# Substitutions in a nanobody against a YCII-related protein

The target was a bacterial YCII-related domain-containing protein.

Target sequence: MQFIVIGRDGTDEGAMARRQAVRDNHLALAQKLKAEGKMLYAAALLDEEERMVGSAMFMEFEDRAALDAWLDVEPYIIGDVWRDIEVTQCKIPSFIKP

Starting nanobody, numbered sequentially along the chain: DVQLVESGGGSVQAGGSLRLSCAASGRANSDYRSAWFRQAPGKEREFVVAISYDRGKPSYADSVKGRFTISVDNAKDTVYLQMNSLKPEDTAVYYCAALVQTPNRTRYKRYWGLGTQVTVSS

Folding the sequences together gives this model.
């Protein structure tokens, strides 16, 4: 099953500091998930001043329960970086899929 | 709308124990992830522990692993944090947090309690 996951950072003054504090852990898990074929594509969301304000990811898991298990260990959730997470099931055309 | 209320904070000597409670109230929504965070004076809020709605394996910060235990009473919509072998470094305001899933399962939002003080004397 394929999903679009959009995590939006908090809008408070401390939001960037929280992202910075756990970014290395987030990227380490992302590299592992990519190697396992579970994270297909990812990008940081930027505001008009090119500051990071969120994340967008294309994910592939066996089922929704496997996605939820990922969210339980995601450093940007543990570290209170994403305060609003949107999950949409999707289908990526085979010729687009990386 | 979800409201989280912490209780059970207080003062204790080093090596002692405390049990914190977090009661959830408001609109019924049992599909959420519970967590505890803490903030010491002059420091940023830090993660302590999280557990999923389905009572999956808890995830603990390394600094509390083996000393703290999270548990859930779904019948009372209450989450507990048992804190054993307390150290002066554990002194902080402890916050309950929930990551609550919407009914259509398309979104998660973070909610916070007001916090409860824990003070550990040497």
């Amino acid at each position: 099953m394929q999903f679009i996951v959009i995590g939006r950072d908090g809008t408070d003054e401390g939001a960037m500091a929280r992202r910075q504090a756990v970014r290395d852990n987030h990227l380490a898990l992302a590299q592992k998930l990519k190697a396992e074929g579970k994270m297909l594509y990812a990008a940081a969301l930027l505001d008009e001043e090119e500051r990071m304000v969120g994340s967008a990811m294309f994910m592939e898991f066996e089922d929704r329960a496997a996605l939820d298990a990922w969210l339980d260990v995601e450093p940007y959730i543990i570290g209170d970086v994403w305060r609003d997470i949107e999950v949409t099931q999707c289908k990526i055309p085979s010729f687009i899929k990386p | 709308d979800v409201q989280l209320v912490e209780s059970g904070g207080g003062s204790v000597q080093a090596g002692g124990s405390l049990r914190l409670s977090c009661a959830a109230s408001g609109r019924a929504n049992s599909d959420y992830r519970s967590a505890w965070f803490r903030q010491a004076p002059g420091k940023e809020r830090e993660f302590v522990v999280a557990i999923s709605y389905d009572r999956g394996k808890p995830s603990y910060a390394d600094s509390v692993k083996g000393r703290f235990t999270i548990s859930v009473d779904n019948a009372k919509d209450t989450v507990y944090l048992q804190m054993n072998s307390l150290k002066p470094e554990d002194t902080a305001v402890y916050y309950c947090a929930a990551l609550v899933q919407t009914p259509n399962r398309t979104r998660y939002k973070r909610y916070w309690g007001l916090g409860t003080q824990v003070t550990v004397s040497s």

All structures and binding outcomes here came from computational predictions, not measurements.

## 1. Arg105 to Lys and Arg107 to Phe

The first variant changed Arg105 to Lys and Arg107 to Phe in the binder's CDR3, and predicted affinity fell. Arg105 had formed a salt bridge with target Asp68 and a backbone hydrogen bond to target Arg64, while Arg107 had paired with target Asp84 and Glu86. Phenylalanine offered those two acids no countercharge, but the variant had no reliable pose and neither substitution was isolated. The starting design remained the incumbent, the best so far.

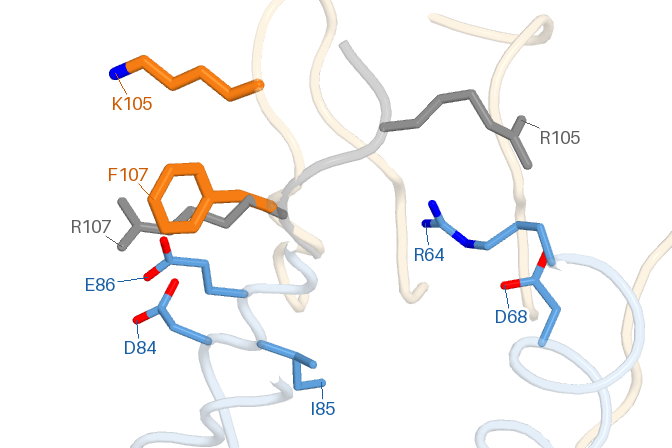
Arg105 to Lys and Arg107 to Phe near target Arg64, Asp68, Asp84 and Glu86, with old side chains gray, new ones orange and target residues blue. Dashes in these pictures mark polar contacts in a single prediction; the discussion ignores those that don't recur across predictions.

## 2. Leu99 to Ile and Arg107 to His

Pairing Leu99 to Ile with Arg107 to His in CDR3 lowered predicted affinity. Leu99 had rested against target Ile77 and Ile85. Isoleucine kept the hydrophobic character with different branching, whereas the mostly neutral histidine gave up a charge facing target Asp84 and Glu86. The new contacts were too uncertain to interpret.

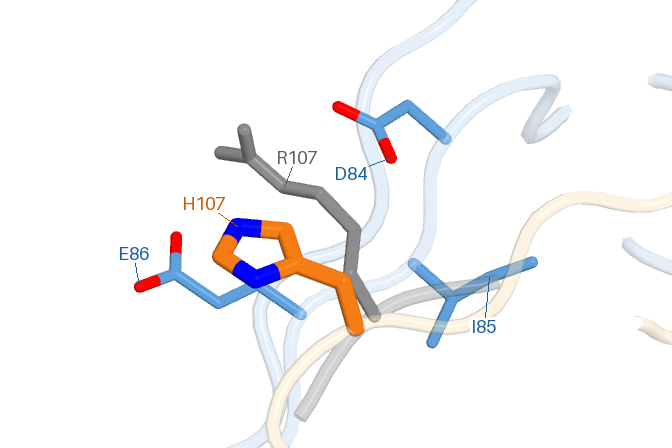
Arg107 to His beside target Asp84, Ile85 and Glu86.

## 3. Arg107 to Tyr

With Arg107 to Tyr as the binder's only change, predicted affinity fell. No dependable pose emerged, but this substitution alone was enough to do harm. The likely reason was that tyrosine, although able to form hydrogen bonds, brought no positive charge to the target's acidic strand.

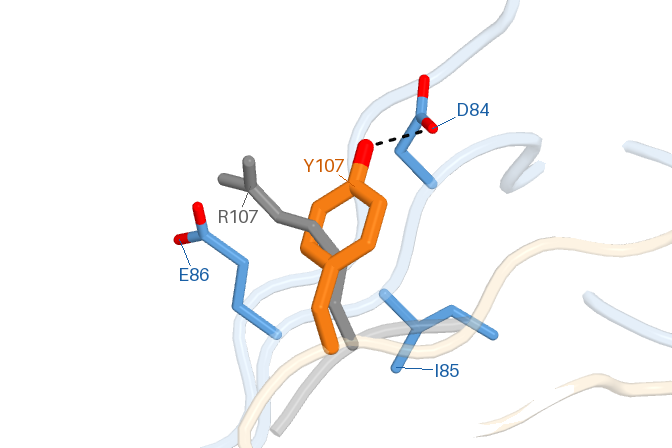
Arg107 to Tyr beside target Asp84, Ile85 and Glu86.

## 4. Arg33 to Lys and Arg110 to Phe

Arg33 to Lys in CDR1 came with Arg110 to Phe in CDR3, and predicted affinity fell sharply. Arg33 had made salt bridges with target Asp68 and Asp72. Arg110 had hydrogen-bonded to the backbone of target Ile77 and paired backbones with target Arg83. Phenylalanine was the more drastic change chemically, but the variant could not be placed reliably, and either substitution could have contributed.

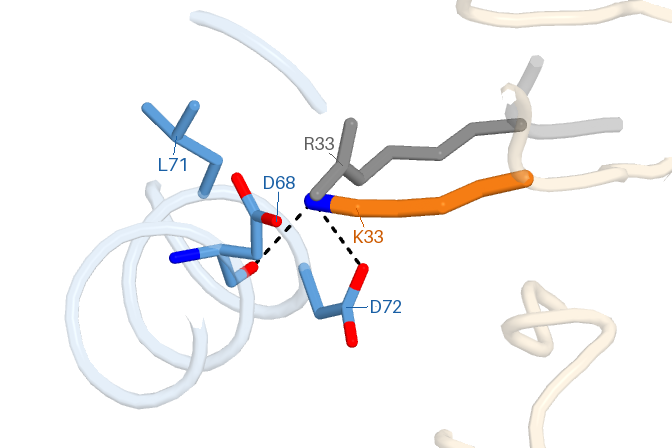
Arg33 to Lys near target Asp68, Leu71 and Asp72.

## 5. Thr102 to Asn

Changing Thr102 to Asn in CDR3 raised predicted affinity. Neither residue touched the target consistently, so direct contacts did not explain the gain; an effect on loop shape was one possibility. This variant became the incumbent. In its modelled complex, binder Ser52 and Arg55 engaged target Asp72, while binder Arg33 only grazed the surface.

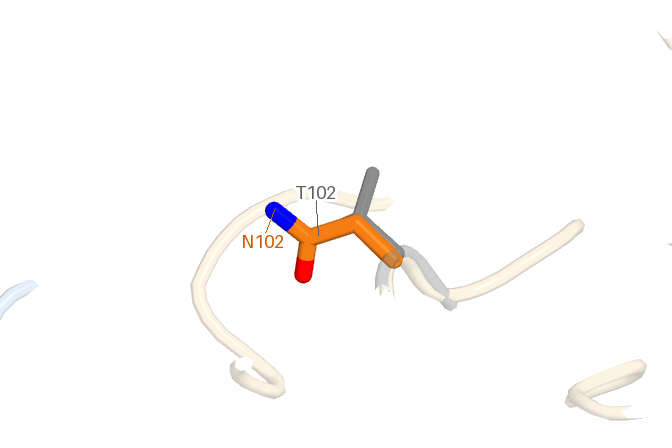
Thr102 to Asn, with no target residue near enough to draw.

## 6. Ser52 to Thr and Arg110 to Leu

When Ser52 to Thr in CDR2 accompanied Arg110 to Leu in CDR3, predicted affinity fell. Threonine touched target Asp72 but lacked serine's hydrogen bond to it. Leucine kept the backbone pairing with target Arg83, yet lost the packing there, the salt bridge to target Asp80 and the hydrogen bond to target Ile77. Those losses suggested a role for a long, positive side chain at 110, although threonine may have shared the cost.

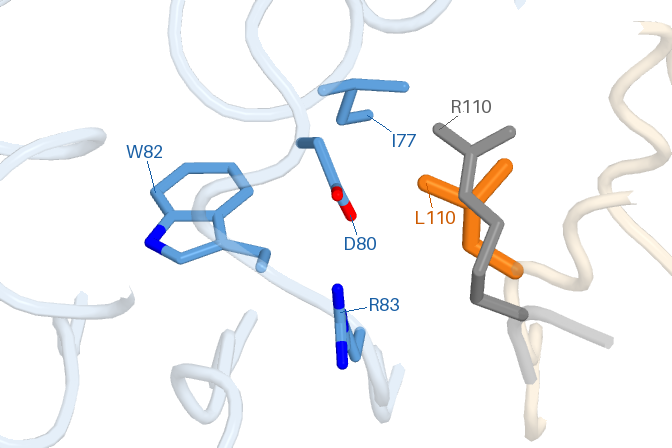
Arg110 to Leu among target Ile77, Asp80, Trp82 and Arg83.

## 7. Tyr32 to Ser, Ser52 to Lys, Leu99 to Val and Arg105 to Leu

Predicted affinity fell for this set of four substitutions, spread across all three CDRs. Lys52 traded a hydrogen bond for a salt bridge with target Asp72, and the shorter Val99 no longer reached target Ile85. Leu105 retained the backbone bond to target Arg64, while position 32 had no lasting contact before or after. A new charge pair was therefore no guarantee of a net gain.

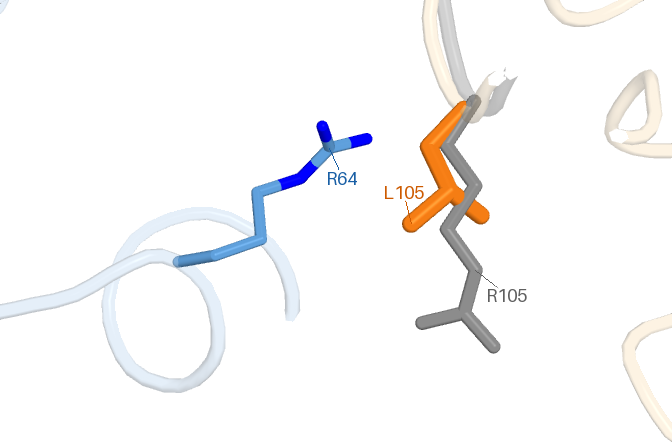
Arg105 to Leu beside target Arg64.

## 8. Ser52 to Tyr

On its own, Ser52 to Tyr in CDR2 lowered predicted affinity. Tyrosine added packing against target Asp72 and a hydrogen bond to its backbone. Elsewhere, however, binder Phe37, Arg55 and Leu99 lost their packing against target Asp80, Ala69 and Ile85, respectively. The bulky ring apparently bought local contacts at the expense of the wider fit.

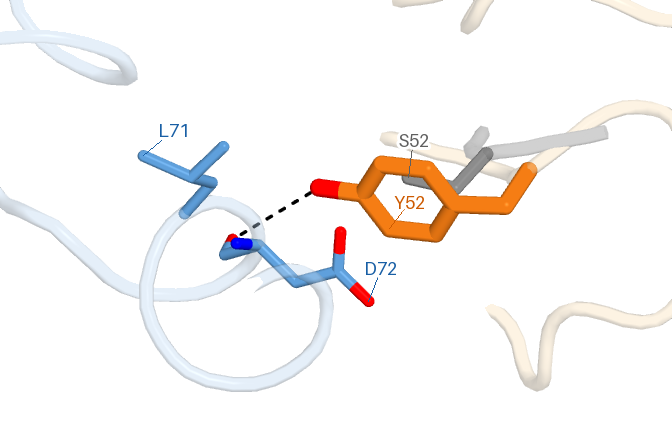
Ser52 to Tyr beside target Leu71 and Asp72.

## 9. Arg55 to Lys and Arg105 to Trp

Combining Arg55 to Lys in CDR2 with Arg105 to Trp in CDR3 brought a large fall in predicted affinity. Arg55 had lain along target Asp68 and Ala69 and formed a salt bridge with Asp72 on the same helix. Arg105 had bonded through its backbone to target Arg64. Lysine's shorter reach or tryptophan's bulk could have been responsible, but the pose was too uncertain to tell.

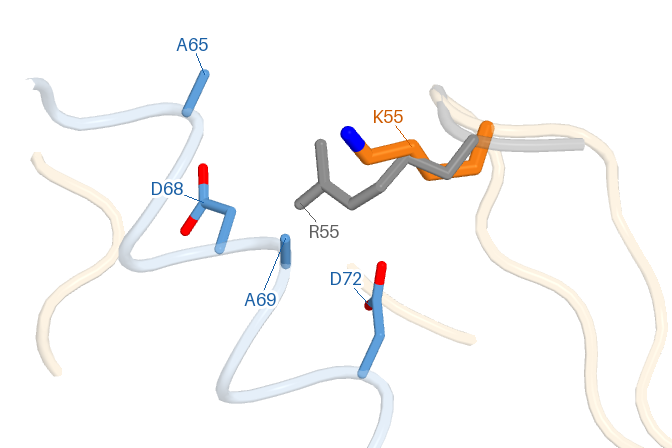
Arg55 to Lys, overlaid on the earlier pose, near target Ala65, Asp68, Ala69 and Asp72.

## 10. Arg107 to Gln

The single CDR3 substitution Arg107 to Gln made predicted affinity fall. Glutamine lost the salt bridges to target Asp84 and Glu86 and only brushed target Ile85 and Glu86. Binder Arg55 also lost its salt bridge with target Asp72. Together with the tyrosine result, this suggested that polarity could not stand in for positive charge at 107.

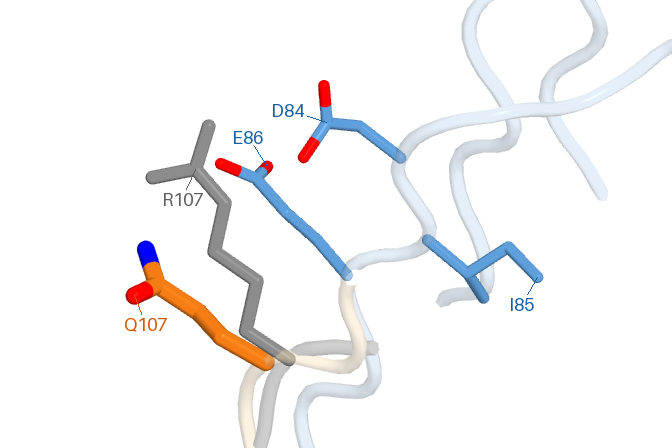
Arg107 to Gln beside target Asp84, Ile85 and Glu86.

## 11. Arg33 to Met

With Arg33 to Met in CDR1, predicted affinity rose. In the incumbent, arginine had only skimmed target Asp72, Ile77 and Ile78, whereas methionine settled against Asp72 and Ile77. A flexible, nonpolar chain seemed to suit this partly hydrophobic patch. Nearby, target Asp68 gained a hydrogen bond from binder Tyr32 and lost one from binder Tyr108. Met33 was carried forward.

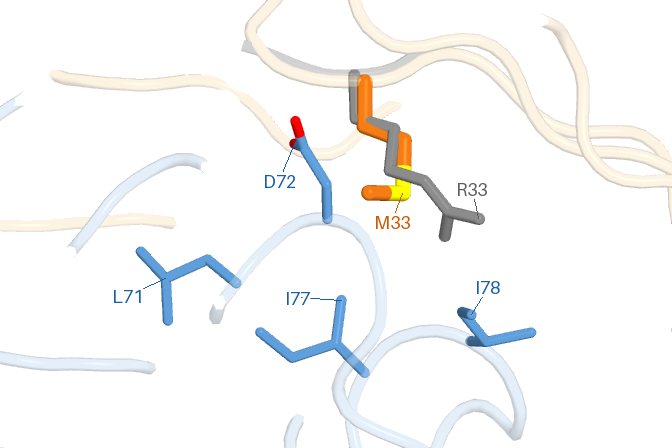
Arg33 to Met among target Leu71, Asp72, Ile77 and Ile78.

## 12. Ser52 to Arg, Thr106 to Ser, Arg107 to Tyr and Tyr108 to Asn

These four binder substitutions sent predicted affinity steeply down. Thr106 and Tyr108 had paired backbones with target Val87 and Ile85, as neighbouring strands do, and the Tyr108 side chain had nestled against target Leu71, Ile85 and Val87. No trustworthy pose remained. Plausible causes included losing that ring, losing the charge at 107 and crowding position 52.

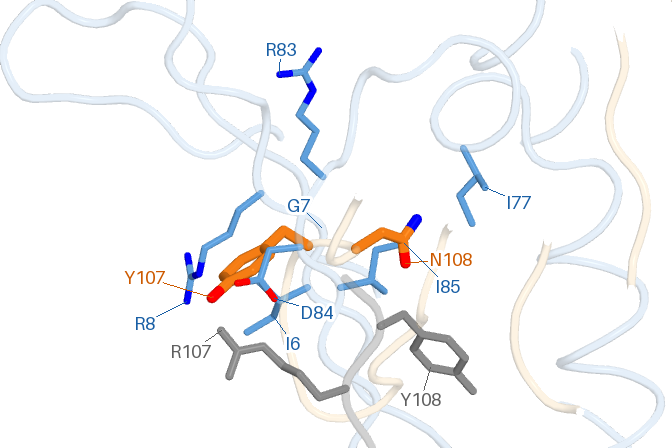
Tyr108 to Asn and Arg107 to Tyr, overlaid on the earlier pose, with target residues including Ile77, Arg83, Asp84 and Ile85.

## 13. Tyr32 to Ser, Ser52 to Asp, Arg107 to Gly and Tyr108 to Gln

Predicted affinity fell far below the incumbent's with this combination. Binder Tyr32 had hydrogen-bonded to target Asp68 and, like binder Tyr108, leaned on target Leu71. The variant removed both rings and the charge at 107, and put an acid where Ser52 had bonded to target Asp72. Lost packing and charge repulsion were reasonable suspects, though no reliable pose supported either.

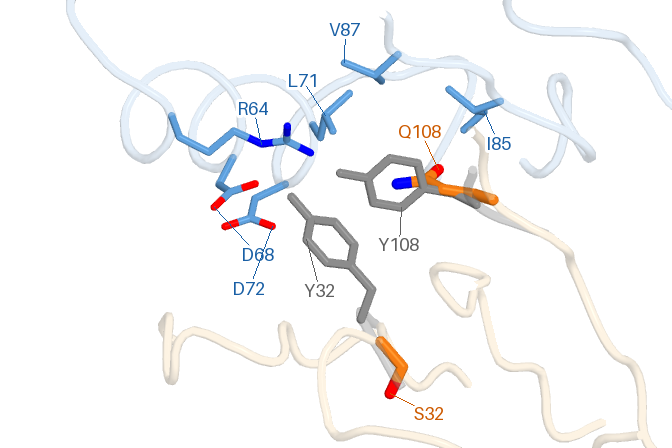
Tyr108 to Gln and Tyr32 to Ser, overlaid on the earlier pose, near target Arg64, Asp68, Leu71, Ile85 and Val87.

## 14. Arg105 to Gly

Arg105 to Gly, alone in CDR3, lowered predicted affinity. The backbone hydrogen bond to target Arg64 survived, while the packing against that residue vanished along with the close approach of two positive charges. Lost packing or a floppier loop may have outweighed any relief from repulsion.

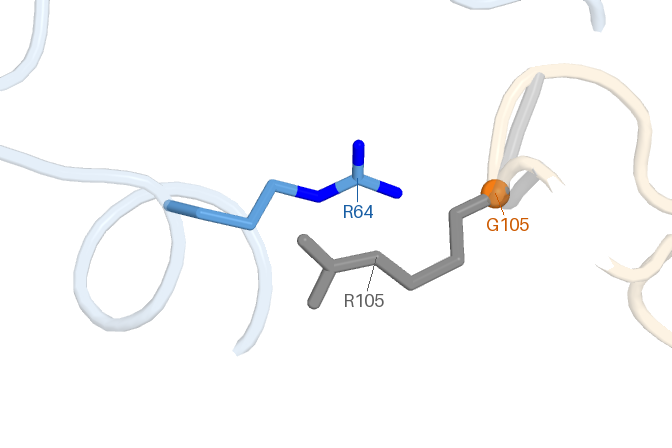
Arg105 to Gly beside target Arg64.

## 15. Lys57 to Thr, Pro58 to Ile, Arg105 to Gly and Tyr108 to Phe

Predicted affinity rose when these CDR2 and CDR3 substitutions were made together, and all four entered the incumbent. Unlike lysine, Thr57 touched and hydrogen-bonded to target Asp72, while position 58 still made no regular contact. Phe108 lost tyrosine's hydrogen bond to target Arg64 but preserved the backbone pairing and the packing against target Leu71, Ile85 and Val87, suggesting that the ring mattered more than the hydroxyl.

Gly105 kept its backbone bond to target Arg64. Since it had been unfavorable alone, the other substitutions presumably offset or altered its cost, but none could be credited individually.

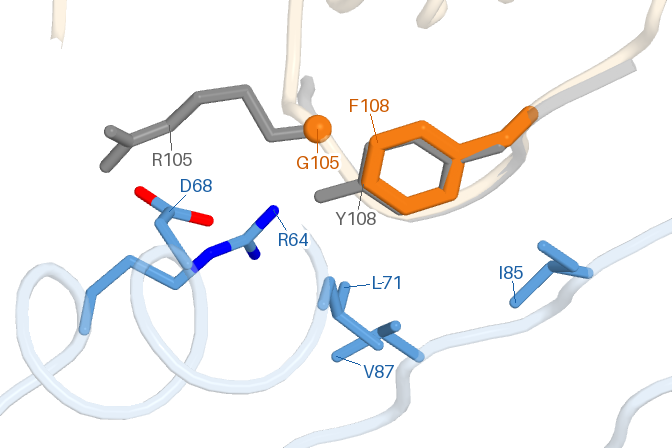
Tyr108 to Phe and Arg105 to Gly near target Arg64, Asp68, Leu71, Ile85 and Val87.

## 16. Asp31 to Ile and Ser52 to Ala

Asp31 to Ile in CDR1 and Ser52 to Ala in CDR2 jointly raised predicted affinity, and both were kept. Position 31 had no persistent target contact in either form. Alanine sat against target Asp72 without serine's hydrogen bond, while binder Tyr32 switched its hydrogen bonding to target Asp72 and the backbone of target Asp68. Small size may thus have mattered more than a hydroxyl at 52. Removing a negative charge from a binder facing an acidic surface could also have helped.

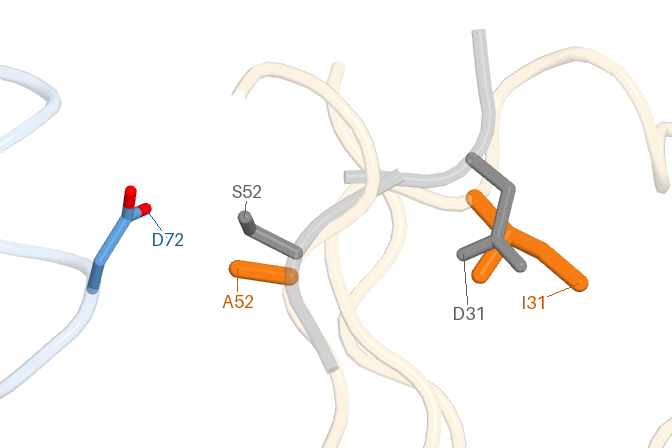
Ser52 to Ala and Asp31 to Ile, shown with target Asp72.

## 17. Met33 to His, Arg55 to Tyr, Arg107 to Lys and Arg110 to Lys

These four binder substitutions left predicted affinity essentially unchanged, and the incumbent stayed. His33 gained a hydrogen bond to target Asp72 but lost packing against target Ile77 and Ile78. Tyr55 kept the bond to the backbone of target Ala65 and added packing against target Asp68. Lys110 preserved the salt bridge to target Asp80, though not the bond to target Ile77, and Lys107 lost the bridges to target Asp84 and Glu86. Gains and losses may have cancelled, with lysine's charge perhaps still useful at a distance.

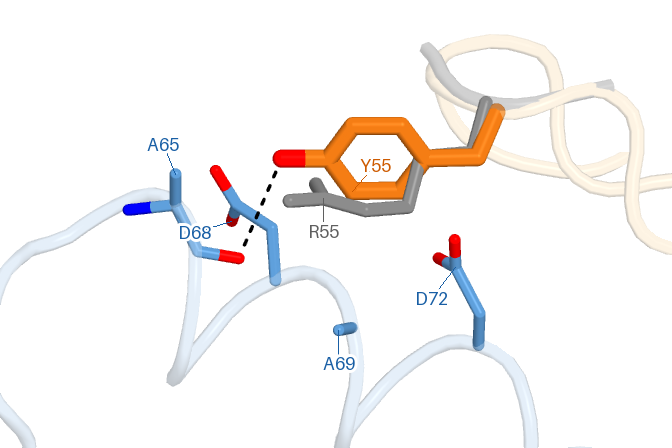
Arg55 to Tyr near target Ala65, Asp68, Ala69 and Asp72.

## 18. Met33 to Ile, Thr106 to Val, Phe108 to Gln and Arg110 to Asn

A large fall in predicted affinity followed these four binder substitutions. Glutamine replaced the ring that had covered target Leu71, Ile85 and Val87, and asparagine removed the charge facing target Asp80. Ile33 introduced branching where methionine had met target Ile77 and Ile78, while Val106 could in principle still pair backbones with target Val87. The changes at 108 and 110 seemed the likeliest causes, but no dependable pose showed this.

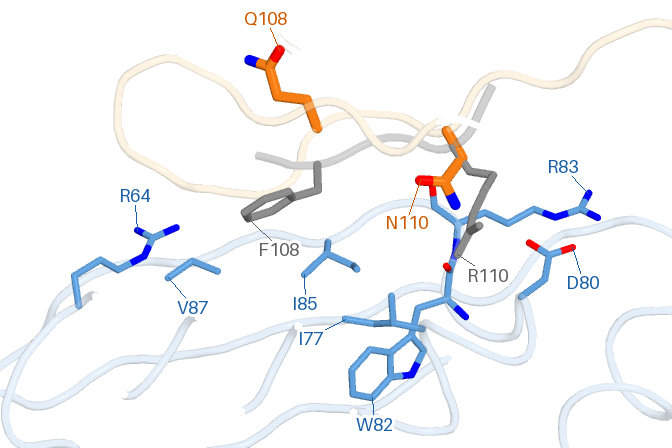
Phe108 to Gln and Arg110 to Asn, overlaid on the earlier pose, near target Ile77, Asp80, Arg83, Ile85 and Val87.

## What the predictions favored

The best design overall was variant 16: DVQLVESGGGSVQAGGSLRLSCAASGRANSIYMSAWFRQAPGKEREFVVAIAYDRGTISYADSVKGRFTISVDNAKDTVYLQMNSLKPEDTAVYYCAALVQNPNGTRFKRYWGLGTQVTVSS

Its predicted affinity was far above that of the start, and its interface was modelled with confidence. It carried Asp31 to Ile, Arg33 to Met, Ser52 to Ala, Lys57 to Thr, Pro58 to Ile, Thr102 to Asn, Arg105 to Gly and Tyr108 to Phe.

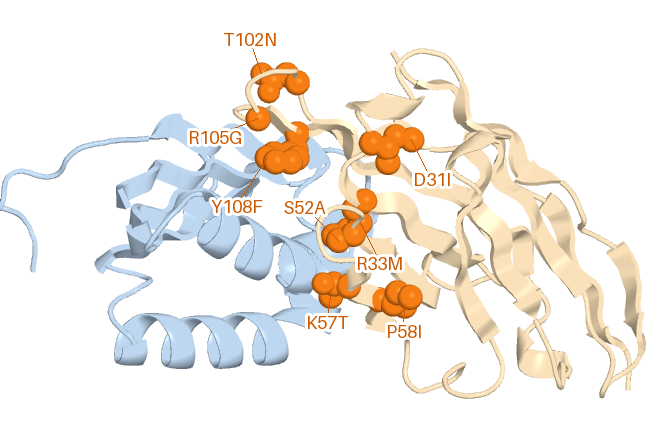
The final complex, with the target pale blue, the binder pale orange and side chains that differ from the start as orange spheres.

The predictions favored a CDR3 whose backbone at 106, 108 and 110 paired with the target strand at Val87, Ile85 and Arg83. Along it, they favored an aromatic ring at 108 against target Leu71, Ile85 and Val87, flanked by positive side chains: 107 facing target Asp84 and Glu86, and 110 facing target Asp80. Binder Leu99 and framework Phe37, Phe47 and Trp112 supplied further packing, although the framework was never varied.

Around target Asp72, Ile77 and Ile78, the preferred binder had methionine at 33 and a small residue at 52, with Tyr32 and Thr57 alongside. Asn102 helped without an evident contact. Only Met33 and Asn102 were isolated as gains; the other retained substitutions were supported only in combination.

The clearest things to avoid were an uncharged residue at binder position 107, bulk at 52 and glycine at 105 on its own. On the weaker evidence of combined substitutions, the predictions also disfavored a nonaromatic polar residue at 108 and an uncharged one at 110.